# Mutating a nanobody against a clostridial DUF1273 protein

Our target was a DUF1273 domain-containing protein from Clostridia, possibly just one domain of it: MEATEKRSKTCCFSGHRELPAEKVQQLAAEIEKAVRKLITKHGVCYFGVGGAIGFDTLVAKVLFRMRKSEFPQIKVILVYPFDGYTRWWTREQKREYRMLLPKYDKVVCVVDQGGKEAYLLRNRHLVEGSSYCIYYCTRKEGGTAYTVSYAKARGLHMVGLHV

Here is the starting nanobody, numbered sequentially along its chain: EVQLVESGGGLVQPGGSLRLSCTTSTSISRFDQMGWYRQAPGKQRELVASILGRVIPKYADSMKGRFTISRDNARNTVFLEMNNLTTEDTAVYYCNAKKYPSMWDPNEYWGQGTQVTVSS

Predicted structure:
């Protein structure tokens, strides 16, 4: 399958690093609903995930559960900004990250050396490799808002999650 | 220019073991994926094992836990440790490295291959 065809069957995600604890279960259900529709109605089979805490981690968990239980054909791709980007994470966040790592089907590192711009480049790589974007954005500014605007400008099929 | 050089192949009896090495001309830290493929006569090249994200080993189902992939960053080397070999493991083994400048279009590099022959 050529890169253009793969891109047409790829969904990326954008959301916040902080999630309201009381809404996490509802958000997971909304992610699953949106993902199922893209798989069954639009033939999406590739899912690009940024690997951050919060929304990205929640998405990865939902995708792996859905792959195991219902859609074994889907592939989950980790796109992360640079080696060591988890350096300052809590011990528990690092442990969860290590548990999830073996489950990814492909891993892509955006830049060799870190910096603030690496996160923006990672978000652009996700968008540029995709035709669909599922997002959770509750703020007018910040990395998620930027990524959502970039995806819209690039003509991606946008799916906003509201909880 | 990226060069991958395999070594450690040869003739071994069934039940035996071999350790393949792949040494690169550049740091192996620059690659998103490194791994081993093999091709038996008259068959298509197939994945044997790979390391994703520099730390995540993946194995083809047919290897049944007999093979171990590992890397040594200081020596720019990726290893394939093969145990309990059978005649079905006879093939040319190729080292492969990938770097993704975009999500879908990798730069892909191959070694020249090393022959592994399992025969009594």
């Amino acid at each position: 399958m050529e890169a253009t065809e793969k891109r047409s069957k790829t969904c990326c995600f954008s959301g916040h690093r902080e999630l309201p604890a009381e809404k996490v279960q509802q958000l997971a259900a909304e992610i699953e609903k949106a993902v199922r529709k893209l798989i069954t109605k639009h033939g999406v089979c590739y899912f690009g995930v940024g690997g951050a805490i919060g929304f990205d981690t929640l998405v990865a968990k939902v995708l792996f559960r859905m792959r195991k239980s219902e859609f074994p054909q889907i592939k989950v791709i980790l796109v992360y900004p640079f080696d060591g980007y988890t350096r300052w994470w809590t011990r528990e966040q690092k442990r969860e990250y290590r548990m999830l790592l073996p489950k990814y089907d492909k891993v892509v590192c955006v830049v060799d050396q870190g910096g603030k711009e690496a996160y923006l480049l990672r978000n652009r790589h996700l968008v540029e490799g995709s035709s669909y974007c599922i997002y959770y954005c509750t703020r007018k500014e910040g990395g998620t808002a930027y990524t959502v605007s970039y995806a819209k400008a690039r003509g991606l099929h946008m799916v906003g999650l509201h909880v | 220019e990226v060069q991958l050089v395999e070594s450690g192949g040869g003739l071994v009896q069934p039940g035996g073991s071999l350790r393949l090495s792949c040494t690169t001309s550049t740091s192996i830290s620059r690659f998103d994926q490194m791994g081993w493929y093999r091709q038996a006569p008259g068959k298509q090249r197939e994945l044997v094992a790979s390391i994703l994200g520099r730390v995540i080993p993946k194995y083809a189902d047919s290897m049944k836990g007999r093979f171990t992939i590992s890397r040594d960053n200081a020596r720019n080397t990726v290893f394939l440790e093969m145990n309990n070999l059978t005649t079905e493991d006879t093939a040319v083994y190729y080292c492969n490295a990938k770097k993704y400048p975009s999500m879908w279009d990798p730069n892909e590099y191959w070694g020249q291959g090393t022959q592994v022959t399992v025969s009594s």

Every structure and every effect on binding here was computed from a predicted interface, not measured.

## Trial 1: G53S and P101A

G53S with P101A was likely detrimental to predicted binding, relative to the starting design. G53, in the nanobody's CDR2, had only grazed the target's Y80 and V107, while P101, in CDR3, had made a backbone hydrogen bond to the target's H125. The variant had no reliable pose. Glycine and proline both shape loops, so perhaps the backbone was disturbed. We kept the starting design.

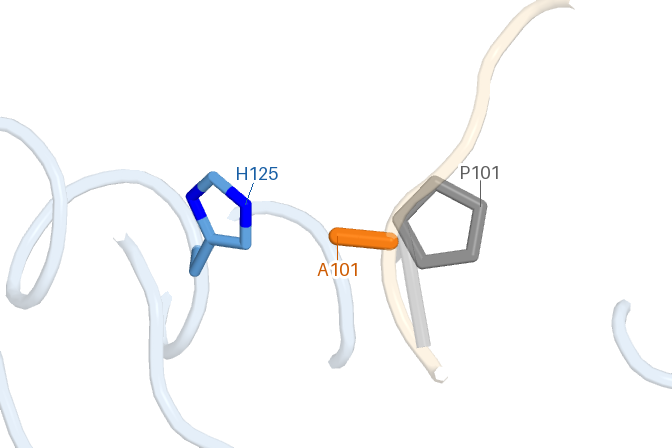
P101A beside the target's H125, with the old side chain in gray, the new one in orange and the target's residues in blue. These views use one predicted model apiece and draw its polar contacts as dashes; the description keeps to bonds found in a majority of the models.

## Trial 2: K99S and D105N

Here's my read on the prediction for K99S with D105N: probably a loss in affinity. K99, in CDR3, had hydrogen-bonded to the backbone of the target's C109 and formed a salt bridge with its D112. The nanobody's D105 had merely brushed the target's A3. No convincing pose emerged, but serine lacks lysine's reach and charge, which may explain the loss.

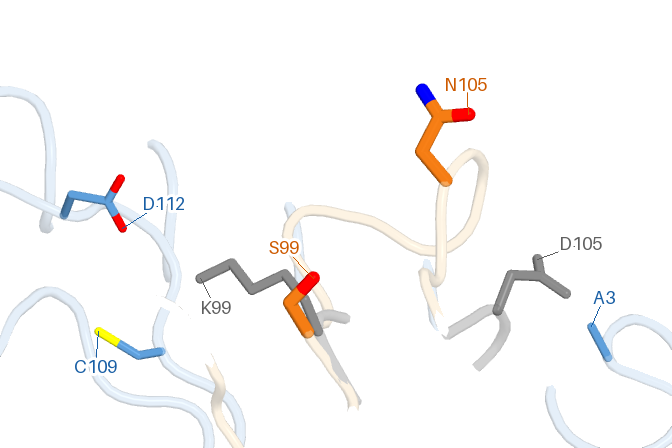
K99S and D105N with the target's A3, C109 and D112.

## Trial 3: R54K and M103L

For R54K with M103L, the model expected binding to rise. In CDR2, K54 kept arginine's packing and salt bridge with the target's D83 but gave up a hydrogen bond to its Y80. In CDR3, L103 kept the backbone hydrogen bond to the target's K106 and the packing on G129, but no longer packed on I77. The nanobody's P101 also lost its bond to H125.

Notice that contacts only disappeared, so they don't explain the gain. Both mutations were carried forward as the best design so far.

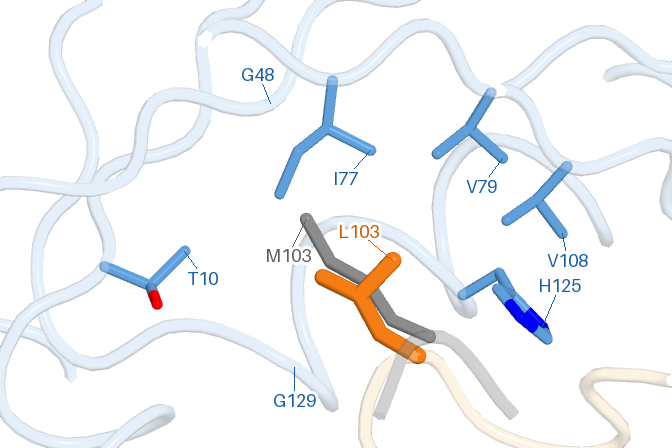
M103L among the target's I77, V79, V108, H125 and G129.

## Trial 4: G53L and D105N

G53L with D105N was likely very detrimental to predicted binding, relative to the best design so far. The nanobody's G53 and D105 had only skimmed the target's V107 and A3, respectively, yet the variant could not be placed with confidence. Leucine may have crowded a spot suited to glycine, though D105N had now appeared in both this loss and trial 2.

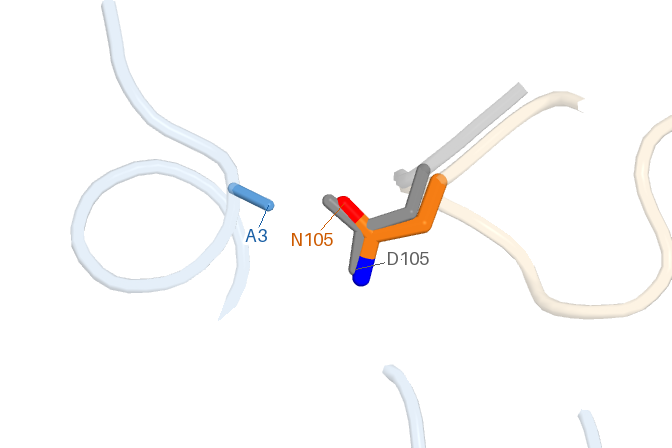
D105N near the target's A3.

## Trial 5: D32V and Y100E

My read on D32V with Y100E was a probable large loss in computed affinity. D32, in CDR1, had packed on the target's V108 and hydrogen-bonded to the backbone of C109. Y100, in CDR3, had packed on K106 and V108 of that same target strand. No dependable pose remained. Valine's side chain cannot hydrogen-bond, and glutamate offers no aromatic face, so both holds on the strand may have weakened.

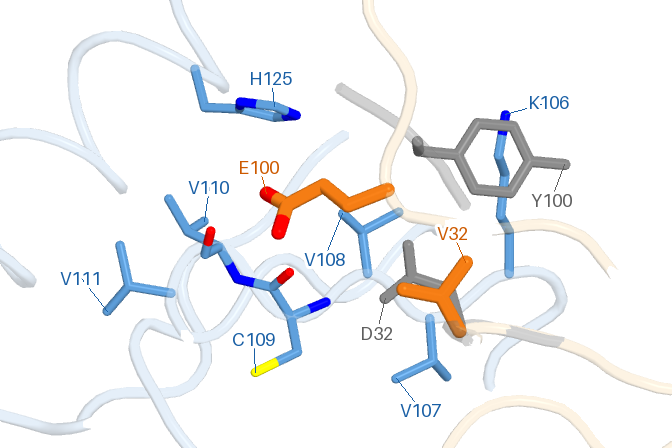
Y100E and D32V along the target's K106 to V111, with H125 also drawn.

## Trial 6: D32E and V55M

For D32E with V55M, the model expected binding to fall sharply. Glutamate kept D32's charge but added a carbon, which could have misaligned the hydrogen bond to the target's C109. Methionine lengthened a CDR2 side chain that had lightly touched the target's helical residue L101. Without a trustworthy pose, we couldn't tell which mattered.

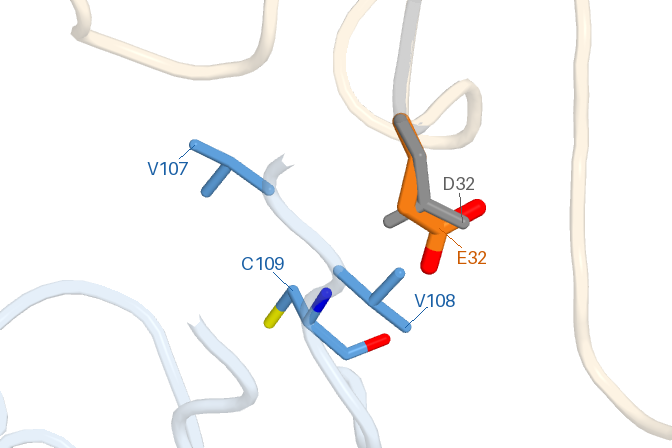
D32E beside the target's V107, V108 and C109.

## Trial 7: K54R and P101S

Relative to the best design so far, K54R with P101S was likely harmful to predicted binding. Arginine kept the salt bridge to the target's D83 but lost lysine's packing on it. S101 made a backbone hydrogen bond to the target's H125, which proline had only grazed, and still the design fared worse. Together with trial 3, this hinted that lysine suited position 54 better, although neither trial changed it alone.

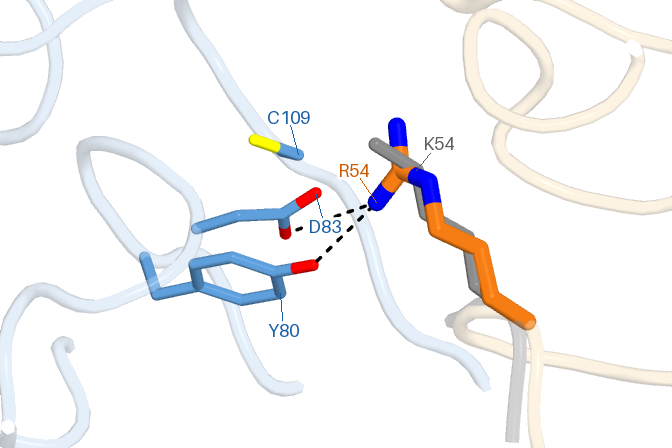
K54R with the target's Y80, D83 and C109.

## Trial 8: D32E and I56V

Here's how I read the prediction for D32E with I56V: probably a large loss in affinity. I56, in CDR2, had packed on the target's helical L101 and P102, and valine was one carbon smaller. The variant gave no reliable pose. This was the second steep drop involving D32E, suggesting that charge alone could not preserve aspartate's fit against the target's V108 and C109.

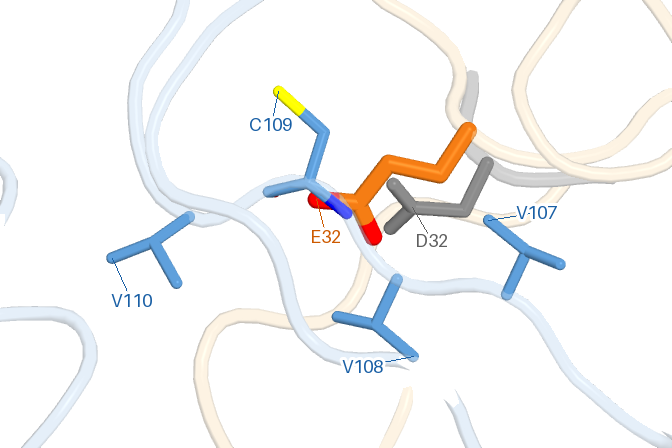
D32E against the target's V107 to V110.

## Trial 9: L52Y and L103F

For L52Y with L103F, the model expected binding to drop steeply. L52, in CDR2, had lain lightly against the target's Y104, D105 and K106. The nanobody's L103 had packed on the target's G129 and bonded through its backbone to K106. No credible pose came back. Both mutations introduced rigid rings, and either may have been too bulky.

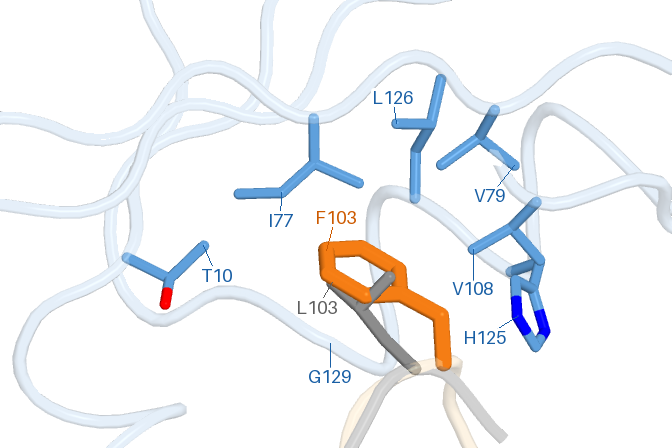
L103F among the target's T10, I77, V79, H125, L126 and G129.

## Trial 10: L52F and Y100T

L52F with Y100T was likely, against the best design so far, strongly detrimental to predicted binding. Phenylalanine again put a ring where leucine had just reached the target's Y104 to K106. Threonine removed the ring that had covered the target's K106 and V108. The pose was uncertain, but crowding at one site or lost packing at the other would be plausible.

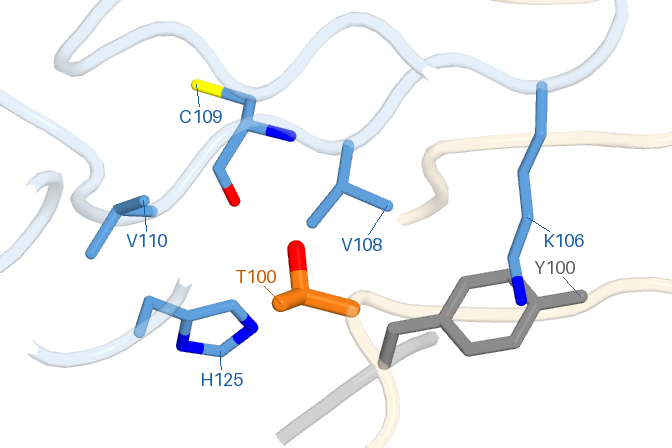
Y100T with the target's K106, V108, C109, V110 and H125.

## Trial 11: G53R and L103I

My read on G53R with L103I: probably a loss in computed affinity. Here the nanobody shifted on the target. Where glycine had skimmed the target's V107, R53 sat near its R124, positive beside positive. I103 packed on the target's I77 and V79, replacing leucine's contacts with K106 and G129.

The nanobody's D32 left the target's V108 and C109 for L121, and its K54 stopped packing on D83. Its Q33 gained packing on the target's V111 and a hydrogen bond to the backbone of D112. Apparently these new contacts did not make up for the lost ones and the likely repulsion.

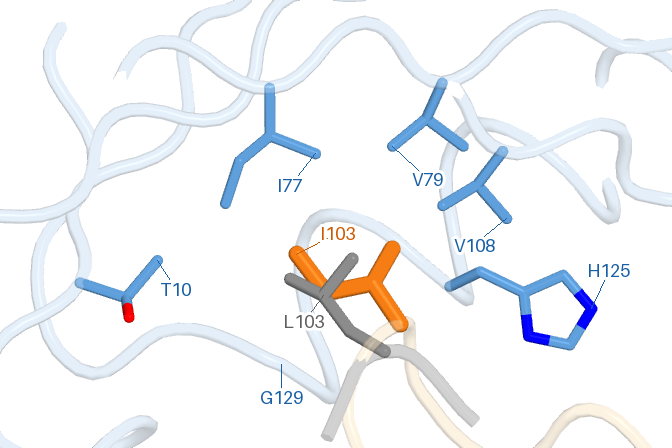
L103I with the target's T10, I77, V79, V108, H125 and G129.

## Trial 12: V55M and I56V

For V55M with I56V, the model expected binding to fall a long way. These CDR2 neighbors had faced the target's helix, V55 brushing L101 and I56 packing on L101 and P102. Both stayed hydrophobic, yet no reliable pose was found, so shape may have mattered. Each had already appeared in a large loss, leaving the cause unresolved.

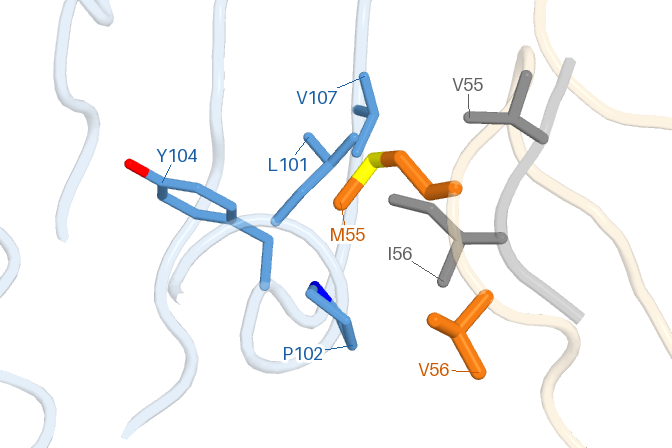
I56V and V55M with the target's L101, P102, Y104 and V107.

## Trial 13: Y100H and S102R

Y100H with S102R was likely a large setback for predicted binding, relative to the best design so far. Histidine offered a smaller, more polar ring where tyrosine had packed on the target's K106 and V108. Arginine put a long, charged side chain where the nanobody's S102 had scarcely met the target's H125. Either could have upset CDR3, but the pose was too uncertain to say.

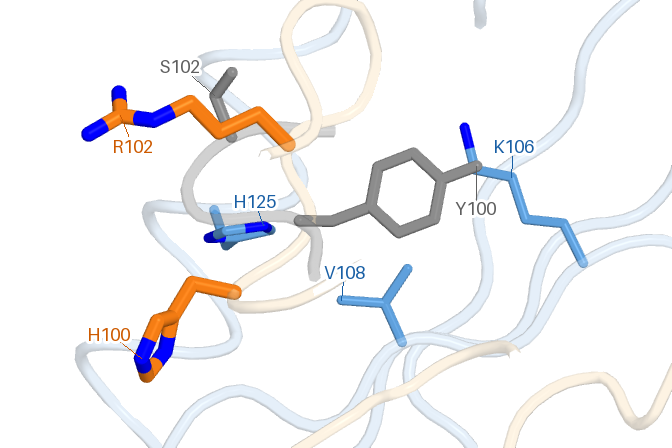
Y100H and S102R with the target's K106, V108 and H125.

## Trial 14: D32N and K58R

Here's my reading of the prediction for D32N with K58R: probably much weaker affinity. Asparagine kept D32's size but removed its charge beside the target's C109. K58, in CDR2, had hydrogen-bonded to the backbone of the target's P102 and Y104, and arginine's broad, flat tip may have fitted there less well. No dependable pose emerged from even these conservative mutations.

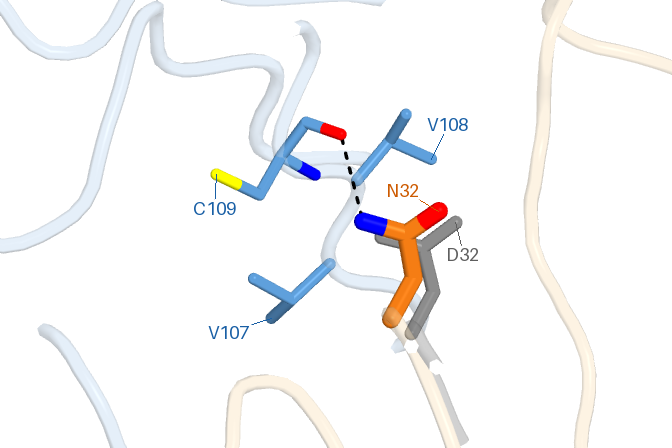
D32N beside the target's V107, V108 and C109.

## Trial 15: L52Y and K99N

For L52Y with K99N, the model expected binding to decline sharply, and it could not place the nanobody confidently. Tyrosine again added bulk next to the target's Y104 to K106. Asparagine, like serine earlier, may have been too short to reproduce K99's hydrogen bond to the target's C109.

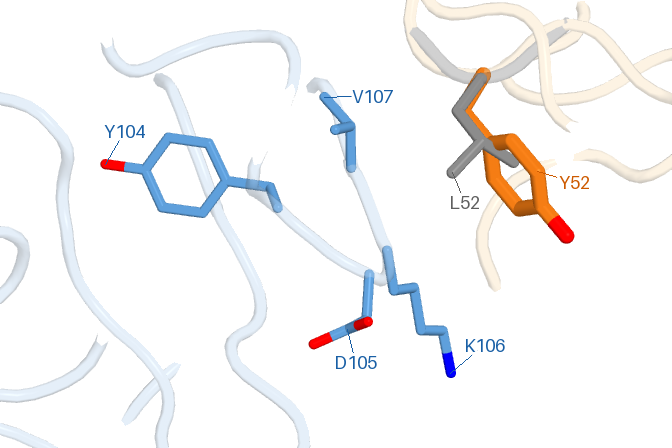
L52Y next to the target's Y104, D105, K106 and V107.

## Trial 16: Q33E and I56V

Q33E with I56V was likely beneficial for predicted binding, relative to the best design so far. Position 33, in CDR1, made no steady target contact as either glutamine or glutamate. V56 packed on the target's L101 and P102, just as isoleucine had, so the mutated residues' contacts don't explain the gain.

Valine was evidently workable here, which shifted suspicion in trials 8 and 12 toward D32E and V55M, unless Q33E compensated for it. Both mutations joined R54K and M103L in the best design so far.

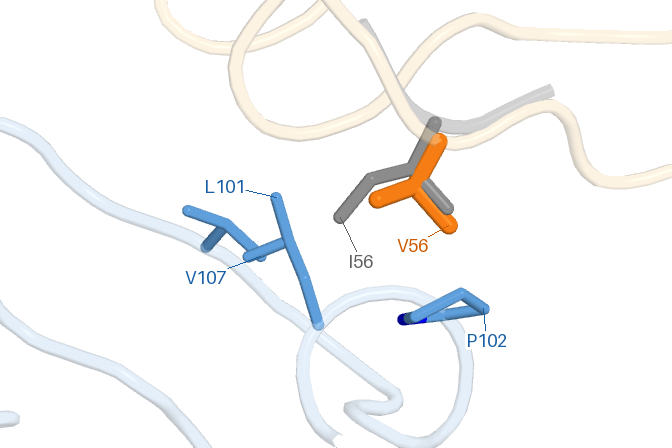
I56V with the target's L101, P102 and V107.

## Trial 17: V55T and S102T

My read on V55T with S102T was a probable large drop in computed affinity. The nanobody's V55 by then packed on the target's L101, and threonine put a hydroxyl into that nonpolar contact. At position 102, threonine added a methyl group where serine had grazed the target's H125. With no reliable pose, either remained a possible cause, and neither was kept.

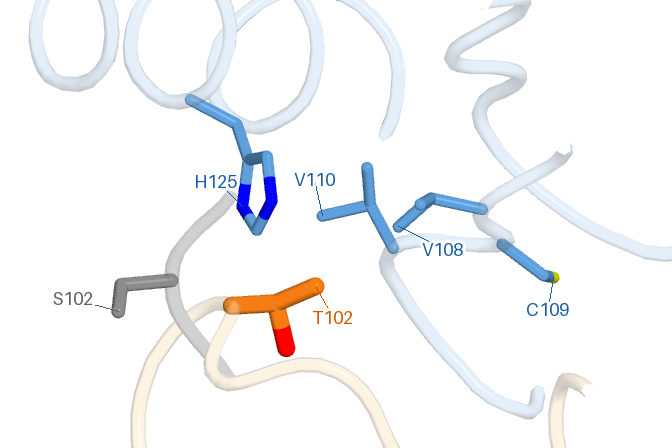
S102T with the target's V108, C109, V110 and H125.

## What this target wants from a binder

The best design overall came from trial 16 and carried Q33E, R54K, I56V and M103L. It was predicted to bind far better than the start, with moderate confidence in its interface.

Here is its sequence: EVQLVESGGGLVQPGGSLRLSCTTSTSISRFDEMGWYRQAPGKQRELVASILGKVVPKYADSMKGRFTISRDNARNTVFLEMNNLTTEDTAVYYCNAKKYPSLWDPNEYWGQGTQVTVSS

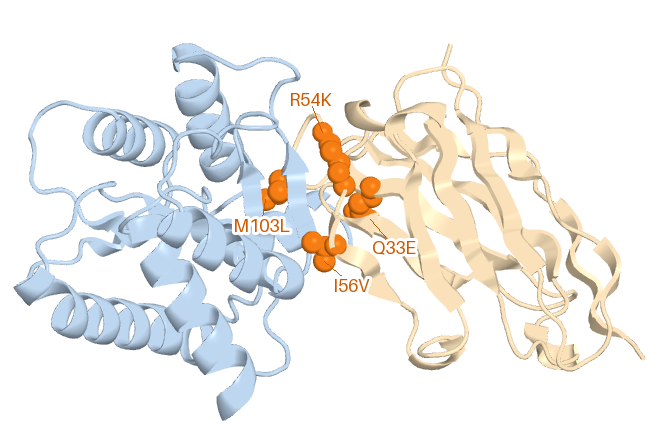
The whole final complex, with the target in pale blue, the nanobody in pale orange and the side chains that differ from the start as orange spheres.

The predictions favored a close fit along the target's K106 to C109 strand. That meant an aspartate at nanobody position 32 and a lysine at 99, both hydrogen-bonding to C109's backbone, and a tyrosine at 100 covering K106 and V108.

Further along CDR3, leucine at 103 ended up packing on the target's I77 and G129, with backbone hydrogen bonds to K106 and H125. The nanobody's W104, never mutated, packed on the target's A3, K6, R7, T10, Y46, I77 and G129 and hydrogen-bonded to G129's backbone, suggesting a site for a large aromatic anchor.

In CDR2, the predictions favored lysine at 54 against the target's D83, and compact hydrophobic side chains at 55 and 56 against its L101 and P102 patch.

They disfavored variants that replaced the nanobody's G53, put rings at 52 or 103, enlarged S102, or altered D32, V55, K58, K99, Y100, P101 or D105. Every trial changed two residues, so take these as tendencies rather than verdicts on single mutations.